Tuning a minibinder against methionine sulfoxide reductase MsrB

The target is peptide methionine sulfoxide reductase MsrB: MSGETPSNEWRERLTKEQFRVCREGGTEAPFTGALLHNEEKGVYQCVCCHKPLFTSDTKFNSGCGWPSFDKSLPDSIRYLKDQSHGMIRTEIRCAYCDSHLGHVFDDGPTETGTRYCVNSVSLDFEKDSQ

The starting minibinder is: QEFNFKEIFKNAKTPEKLAKLFREILKQMPPKLSDKKEQKAVDIFLKSLKEKGVFTATDVLKIFKEVLKKIGLPPSRIQITLDILLYFLERIFQ

Folding the sequences together gives this model.
């Protein structure tokens, strides 16, 4: 059985664009995401299940058109090989609800060497109380 | 300066329209290329597509990658630019 088969719960809870990206594996248009330029301190959660995935201190400006992070929270990400379009990439999904997030690369400019490239619509941001 | 996605989707499979898309992607991507290097990249891309004749989205990605290598972009910038191009190609060839 596929993971949480949508019996309409996801379609009812998510916008059409969130559903297309998170549940159907689509990609958000580059440079359009609400969280692309977010610099506030806080936690980025899966938009579907609200589990924490990234913290604001790992976010950096890559110029790639989607939010970029150099490190995930422990055990929060599931990794899958993606060989579509004659490229070899690593797809990332939420480890808790299998939501599509984007891709990860070994070309990051920071000390981790890692660039998580994440669709903004797949994330919900919880600002730190300060 | 906002990228006009609707015009690009319309009849975008020609070498000339794909080269226009290529130029627009280069203009948005850091680091900004000199006008000369940008024009050189666009000219090589356009020539390669015309020489290919009939091409798939995968062919366009391969040519784009090789052009970016020729003009000296580092691997990380190449991959980022390919991911942006792929978003548009999926819509053009689908």
């Amino acid at each position: 059985m596929s993971g949480e088969t949508p019996s309409n719960e996801w379609r009812e809870r998510l916008t059409k664009e969130q559903f297309r990206v998170c549940r159907e594996g689509g990609t958000e248009a580059p440079f359009t995401g609400a969280l692309l330029h977010n610099e506030e301190k806080g936690v980025y959660q899966c938009v579907c299940c609200h589990k924490p995935l990234f913290t604001s201190d790992t976010k950096f400006n890559s110029g790639c058109g989607w939010p970029s992070f150099d490190k995930s929270l422990p055990d929060s990400i599931r990794y899958l090989k993606d060989q579509s379009h004659g490229m070899i990439r690593t797809e990332i999904r939420c480890a808790y609800c299998d939501s599509h997030l984007g891709h990860v690369f070994d070309d990051g400019p920071t000390e981790t060497g890692t660039r998580y490239c994440v669709n903004s619509v797949s994330l919900d941001f919880e600002k730190d109380s300060q | 300066q906002e990228f006009n996605f609707k015009e690009i989707f319309k009849n975008a499979k020609t070498p000339e329209k794909l080269a226009k898309l290529f130029r627009e992607i280069l203009k948005q991507m850091p680091p900004k290329l000199s006008d000369k290097k940008e024009q050189k990249a666009v000219d090589i891309f356009l020539k390669s597509l015309k020489e290919k004749g009939v091409f798939t989205a995968t062919d366009v990605l391969k040519i784009f990658k090789e052009v970016l290598k020729k003009i000296g972009l580092p691997p990380s910038r190449i991959q980022i630019t390919l991911d942006i191009l792929l978003y548009f190609l999926e819509r053009i060839f689908q």

All structures and outcomes here come from computed predictions, not from binding measurements.

The first variant is R77F/D83S/R91M, all in the binder's helix 5. Arg77 hydrogen bonds to the backbone of target Ser62, Asp83 forms a salt bridge with target Arg89 and rests against Phe105, and Arg91 lies near the target's similarly charged Arg20. The variant ranks lower than the start. Phe77 and Met91 find no lasting partner, and Ser83 only grazes target Trp66 and Phe105. Losing the hydrogen bond and salt bridge probably outweighs any relief of repulsion.

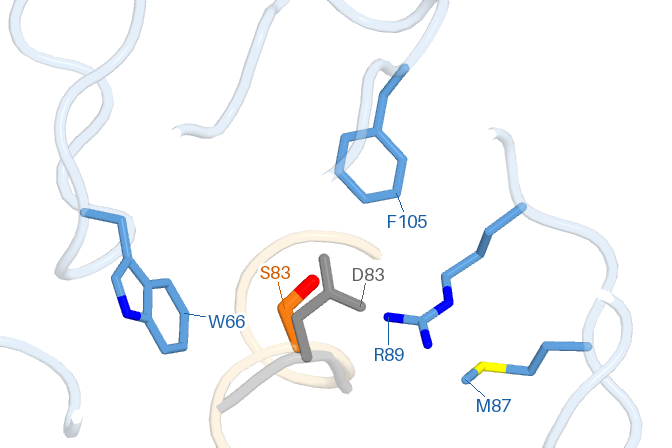
D83S near target Trp66, Arg89 and Phe105, with the old side chain gray, the new one orange and target residues blue. The close-ups each come from a single predicted structure, whose polar contacts are dashed; the text counts only contacts that most of the models share.

L82E/Y87F/E90K also alters helix 5 of the start. Leu82 brushes target Met87, Tyr87 lies along the target loop from Thr27 to Pro30, and Glu90 meets target His85. The modelled interface deteriorates sharply. Each new residue keeps its predecessor's neighbors, but Lys90 brings positive charge close to target Arg89. That repulsion is a plausible cause, though the new charge at 82 or the missing hydroxyl at 87 could contribute.

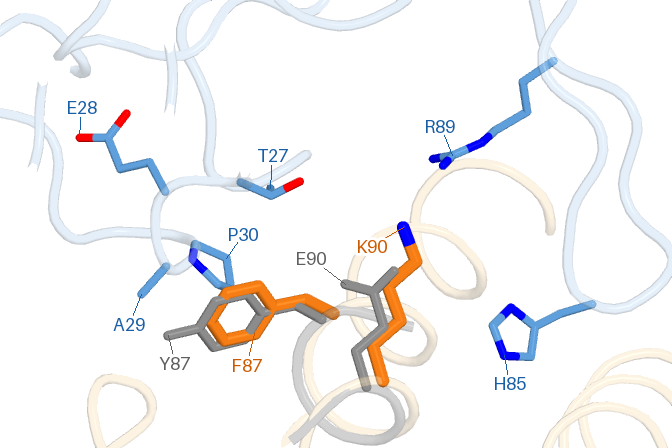
Y87F and E90K with target Thr27 to Pro30, His85 and Arg89.

In Q28F/D83I/L86Y, the residues replaced are Gln28 in helix 2, which skims target Phe31, the salt-bridging Asp83, and Leu86, which sits against target His85 and Met87. This is expected to be a much weaker binder. The prediction gives no reliable binding arrangement, so new contacts cannot be read. Isoleucine cannot pair with target Arg89, and the added rings may not fit.

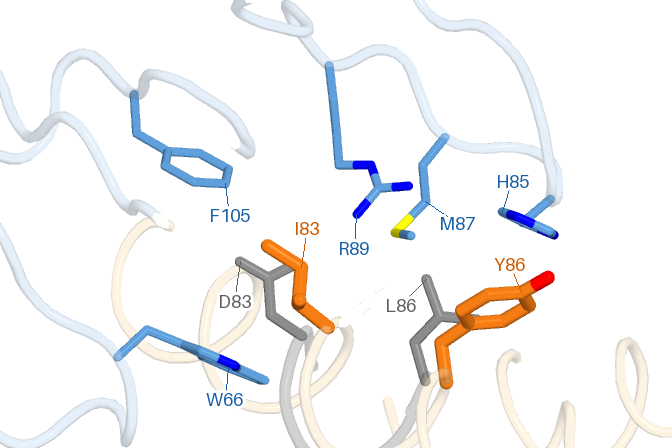
D83I and L86Y with target Trp66, His85, Met87, Arg89 and Phe105.

I80E/Y87S replaces Ile80, which leans on target Cys64 and Arg115, and Tyr87, which covers the target's Thr27 loop. It ranks far lower, and again the binder cannot be placed with confidence. Serine is presumably too short to cover the loop, and glutamate may be costly to bury.

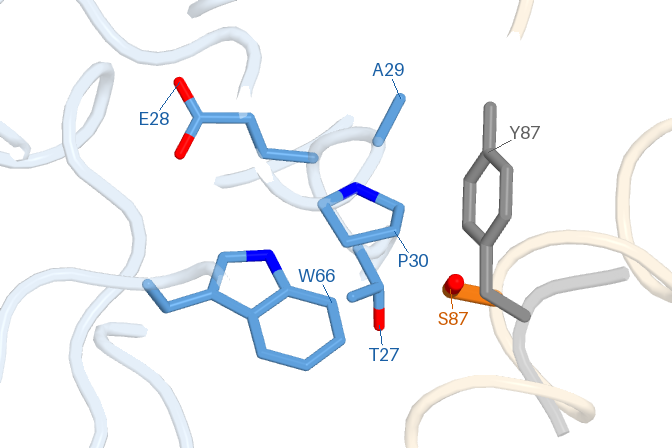
Y87S beside target Thr27 to Pro30 and Trp66.

Next comes F5Y/S76M. Phe5, in helix 1, has no persistent target contact, while Ser76, in helix 5, touches target Asp107. The pair is predicted to improve binding and becomes the current lead. Tyr5 hydrogen bonds to the backbone of target Pro30, Met76 extends the contact to target Pro109 and Arg115, and binder Ile80 picks up target Ser62. Both the added hydroxyl and methionine's flexible reach could help, and their shares cannot be separated.

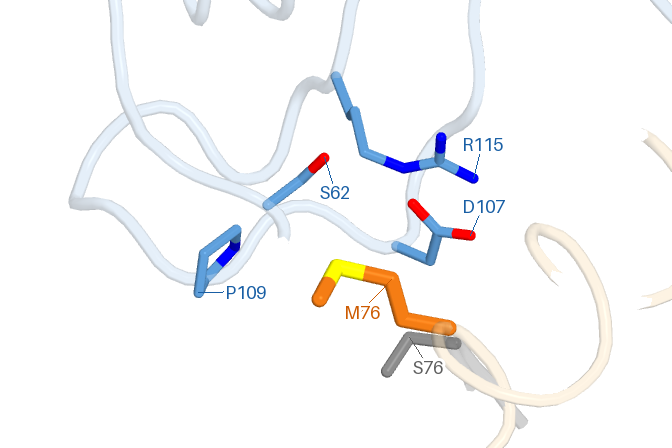
S76M among target Ser62, Asp107, Pro109 and Arg115.

I84L/Y87V/R91M changes Ile84, nestled against target Pro30, Phe31 and Trp66, along with Tyr87 on the target loop and Arg91 near target Arg20. The modelled interaction gets much weaker. Leu84 keeps the same partners and Met91 has none, but Val87 reaches only target Thr27 and Trp66, and binder Met76 slips off target Pro109. Uncovering the loop from Glu28 to Pro30 is the likeliest explanation.

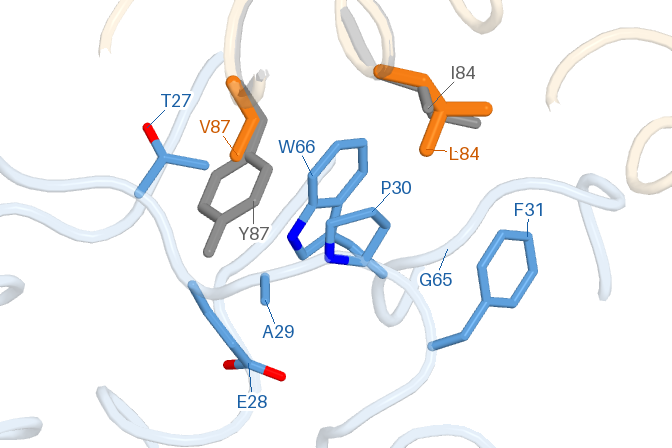
Y87V and I84L with target Thr27 to Phe31 and Trp66.

With Q28A/K69E/M76I, the residues in question are Gln28, now resting on target Phe31, Lys69 in helix 4, which has no regular partner, and Met76 at target Asp107, Pro109 and Arg115. The ranking is essentially unchanged, so the lead stays. Ile76 keeps Asp107 and Arg115, Ala28 only grazes Phe31, Glu69 stays clear, and binder Thr58 loses target His85. Another sizeable hydrophobic side chain seems acceptable at 76.

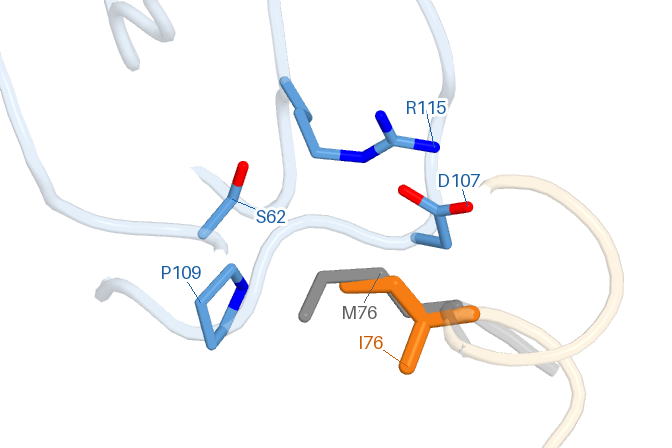
M76I near target Ser62, Asp107, Pro109 and Arg115.

I80S/Y87W swaps Ile80, which touches target Ser62, Cys64 and Arg115, and the loop-covering Tyr87. The modelled interface improves, and both mutations are carried forward. Trp87 covers the same loop and adds hydrogen bonds to the backbone of target Thr27 and Glu28, while Ser80 retains only Cys64. Binder Met76 gains target Cys64 but loses Pro109, binder Met29 gains target Phe31, and binder Phe88 eases off target Pro30. The indole probably helps by combining a broad face with a hydrogen-bond donor, although the smaller residue at 80 may also let the helix settle.

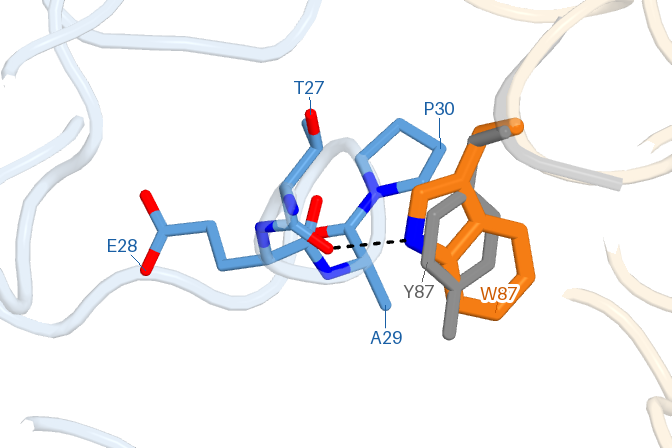
Y87W against target Thr27, Glu28, Ala29 and Pro30.

K37T/T58P involves Lys37 in helix 3, which has no stable target contact, and Thr58 in helix 4, which lightly touches target His85 and Gly86. Predicted binding stays about level, and neither mutation is kept. Pro58 sits more fully against His85 and Thr37 remains uninvolved, so this extra packing apparently adds little.

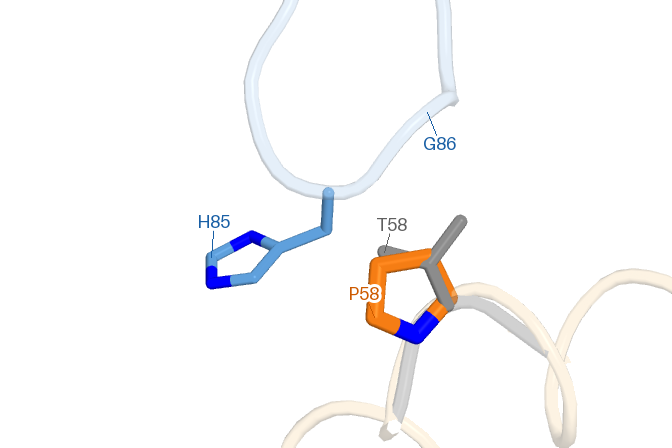
T58P beside target His85 and Gly86.

P30Q/M76Q replaces the binder's loop residue Pro30, which meets target Gly63, and Met76, which now spans target Ser62, Cys64, Asp107 and Arg115. This variant ranks below the current lead. Gln30 makes no lasting contact, Gln76 keeps only Asp107, and binder Met29 leaves target Phe31. A polar amide probably fills methionine's site poorly, and removing proline may loosen the binder loop.

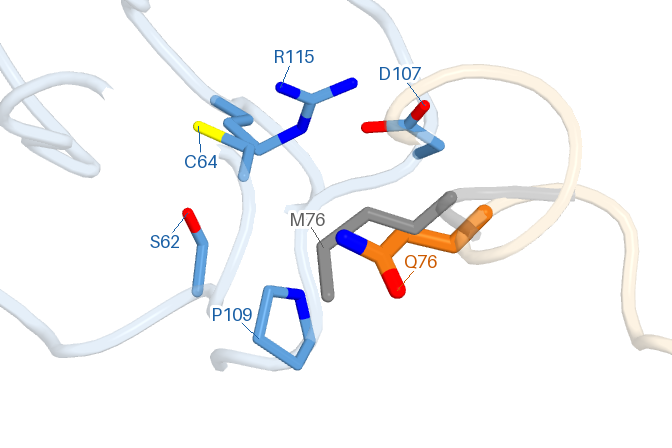
M76Q with target Ser62, Cys64, Asp107, Pro109 and Arg115.

In M29V/D83Y, loop residue Met29 starts out against target Phe31, and Asp83 touches target Trp66 while pairing with Arg89. The change is predicted to impair binding. Tyr83 contacts target Trp66, His103, Phe105 and Cys117 and hydrogen bonds to His103, but the salt bridge is gone. Val29 only skims target Phe31 and Gly63, and binder Met76 trades target Cys64 for Pro109. Broader contact at 83 seemingly cannot repay the lost charge pair and thinner packing at 29.

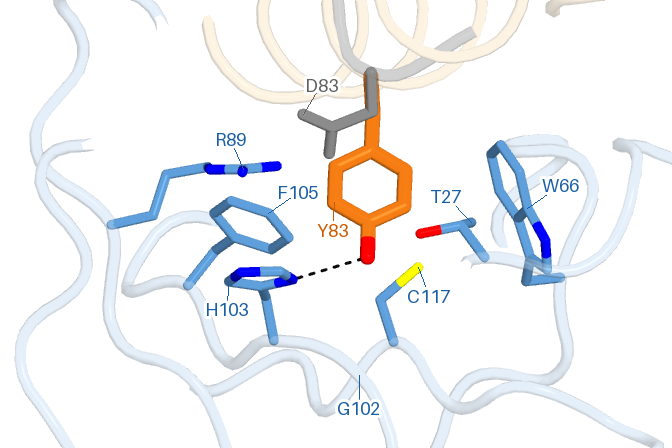
D83Y among target Trp66, Arg89, His103, Phe105 and Cys117.

M76N/W87Y alters Met76, with its reach from target Ser62 to Arg115, and Trp87, hydrogen bonded to the target loop. The result is expected to be a far weaker binder. Asn76 touches only target Asp107, and Tyr87 covers the loop without the backbone bonds. Binder Tyr5 and Phe88 regain contact with target Pro30, but that apparently cannot offset weakening both sites together.

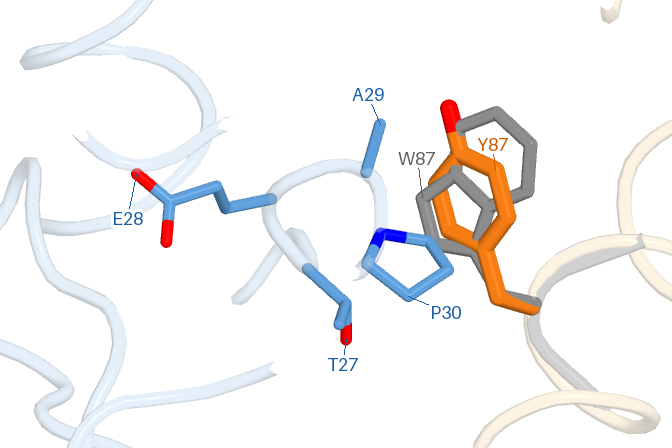
W87Y along target Thr27 to Pro30.

M76R/F88L/E90N changes Met76 again, plus Phe88, which just reaches target Pro30, and Glu90 beside target His85. The modelled interface deteriorates badly. Arg76 contacts target Asp107, Pro109 and Arg115 but not Ser62 or Cys64. Leu88 loses contact, Asn90 only brushes His85, and binder Trp87 drops its bond to target Glu28. These losses may add up, and arginine may be uncomfortable beside target Arg115.

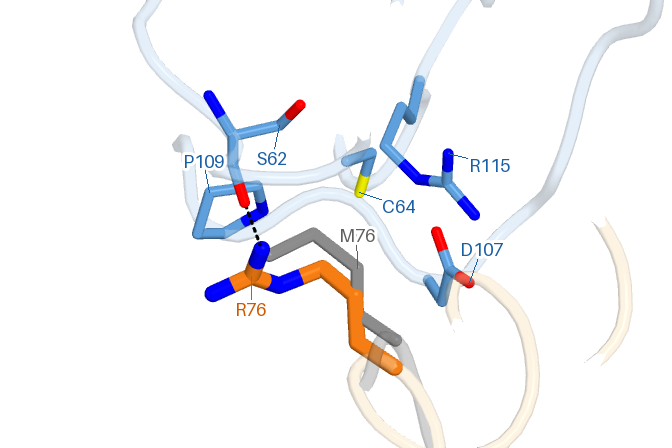
M76R near target Ser62, Cys64, Asp107, Pro109 and Arg115.

L86K/E90R replaces two helix 5 residues that both rest on target His85. It ranks far below the lead. Lys86 shifts to target Met87 and lies near Arg89, while Arg90 has no consistent partner. The likely trouble is giving up His85 while adding positive charge near a target arginine.

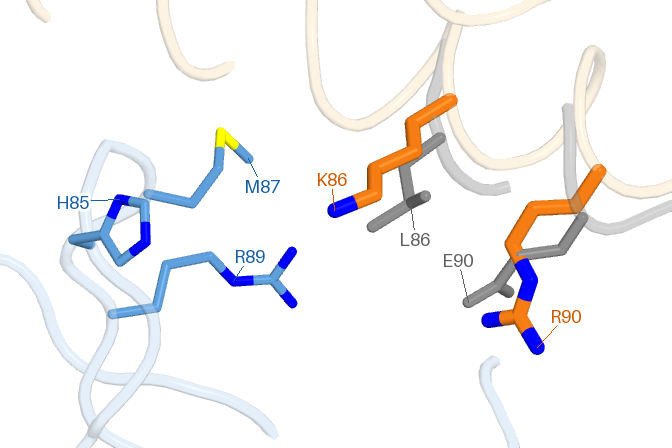
L86K and E90R with target His85, Met87 and Arg89.

S80L/L82S changes Ser80, against target Cys64, and Leu82, in light contact with target Met87. The modelled interaction weakens greatly. Leu80 touches target Cys64 and Arg115, both of which binder Met76 loses as it moves toward Pro109. Ser82 makes no contact, though binder Leu61 picks up target Met87. Leucine may displace Met76, but the similarly sized isoleucine shared this space earlier, so shape, or poorer helix support from Ser82, may matter more than bulk.

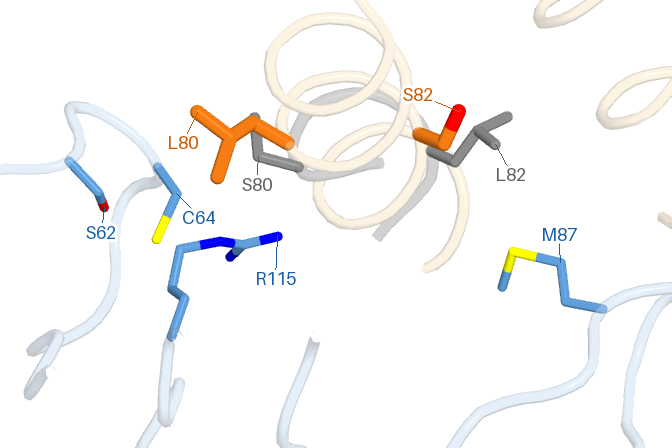
S80L and L82S with target Ser62, Cys64, Met87 and Arg115.

M29L/M76R/Q79Y replaces Met29 at target Phe31, Met76 in its site around target Cys64, and Gln79, which lies on target Phe105. This is predicted to impair binding severely. Leu29 only grazes target Gly63, and Tyr79 leaves Phe105 for faint contact with Asp107 and Arg115. Arg76 bonds to the backbone of target Ser62 and touches Asp107 and Pro109, and binder Tyr5 bonds to target Pro30. The new hydrogen bonds probably cannot replace the packing lost at Phe31, Cys64 and Phe105.

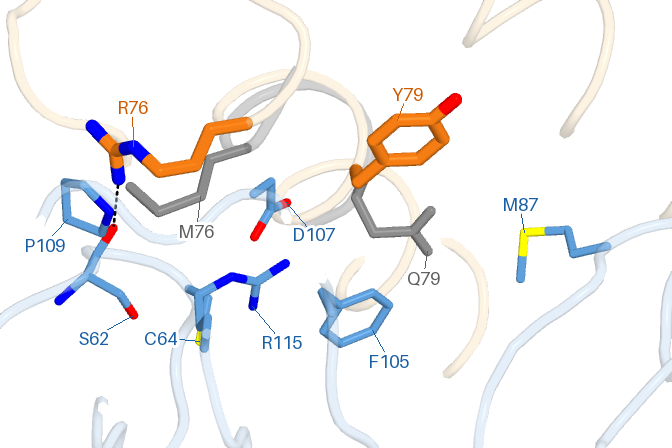
M76R and Q79Y with target Ser62, Cys64, Phe105, Asp107, Pro109 and Arg115.

Q79M/E90S takes out Gln79, on target Phe105, and Glu90, on target His85. The variant ranks lower. Met79 keeps Phe105, but Ser90 no longer reaches His85. Binder Tyr5 gains target Ala29 and Pro30, while binder Met76 exchanges target Cys64 for Pro109. Losing Glu90 is the main suspect, since every variant replacing it has fallen, though always with other mutations.

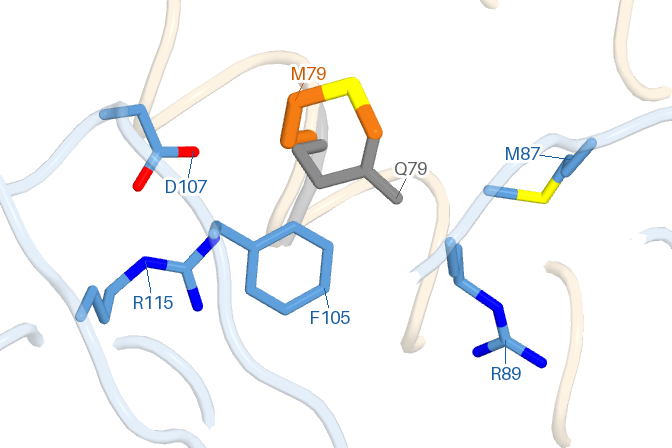
Q79M near target Met87, Arg89 and Phe105.

E2P/F64L/P74S changes Glu2 near the N-terminus, Phe64 in helix 4 and Pro74 in the loop before helix 5, none of them in regular contact with the target. The variant is expected to be a stronger binder and takes over as the lead. Pro2 now rests against target Phe31, while Leu64 and Ser74 stay out of the interface. Proline's nonpolar ring suits an aromatic neighbor, but the other two mutations could act indirectly through the binder's fold.

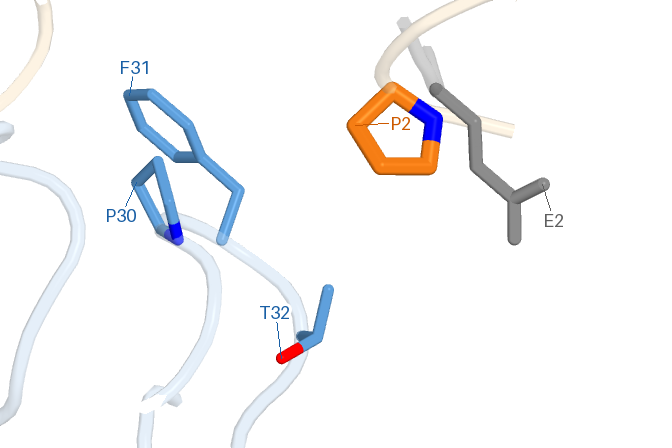
E2P beside target Pro30, Phe31 and Thr32.

K6E/V54D puts negative charges in place of Lys6 in helix 1 and loop residue Val54, neither of which engages the target. The modelled interaction is about as strong as before, and the lead is retained. The new residues also stay clear of the target, which probably explains the lack of effect.

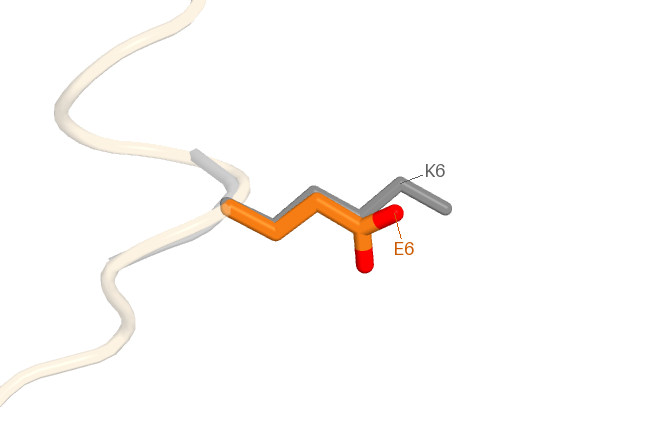
K6E, with no target residue close enough to be drawn.

The best design overall carries E2P/F5Y/F64L/P74S/S76M/I80S/Y87W and ranks far above the start, with a confidently predicted interface. Its sequence is: QPFNYKEIFKNAKTPEKLAKLFREILKQMPPKLSDKKEQKAVDIFLKSLKEKGVFTATDVLKILKEVLKKIGLSPMRIQSTLDILLWFLERIFQ

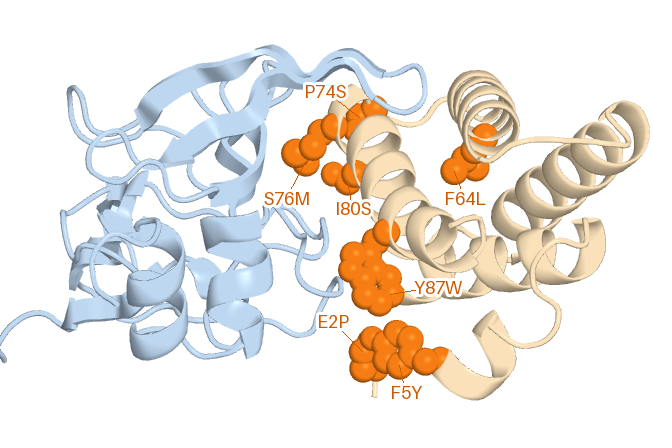
The final complex, with the target pale blue, the binder pale orange and side chains that differ from the start as orange spheres.

The predictions favor a binder whose helix 5 carries most of the interface. Position 87 calls for a large aromatic, preferably tryptophan, covering target Thr27 to Pro30 and hydrogen bonding to the backbone there. Position 76 suits a hydrophobic side chain such as methionine, reaching target Ser62, Cys64, Asp107, Pro109 and Arg115, with a small serine beside it at 80. The best design also keeps Asp83 paired with target Arg89, Ile84 against target Pro30, Phe31 and Trp66, Gln79 on target Phe105, and Leu86 and Glu90 on target His85. Nonpolar contact with target Phe31, from binder positions such as 2 and 29, appears useful too.

The modelled results argue against small residues at 87, polar or positive ones at 76, giving up the acids at 83 and 90, and placing positive charge near target Arg89. Because every variant combines mutations, these preferences are inferences from recurring patterns.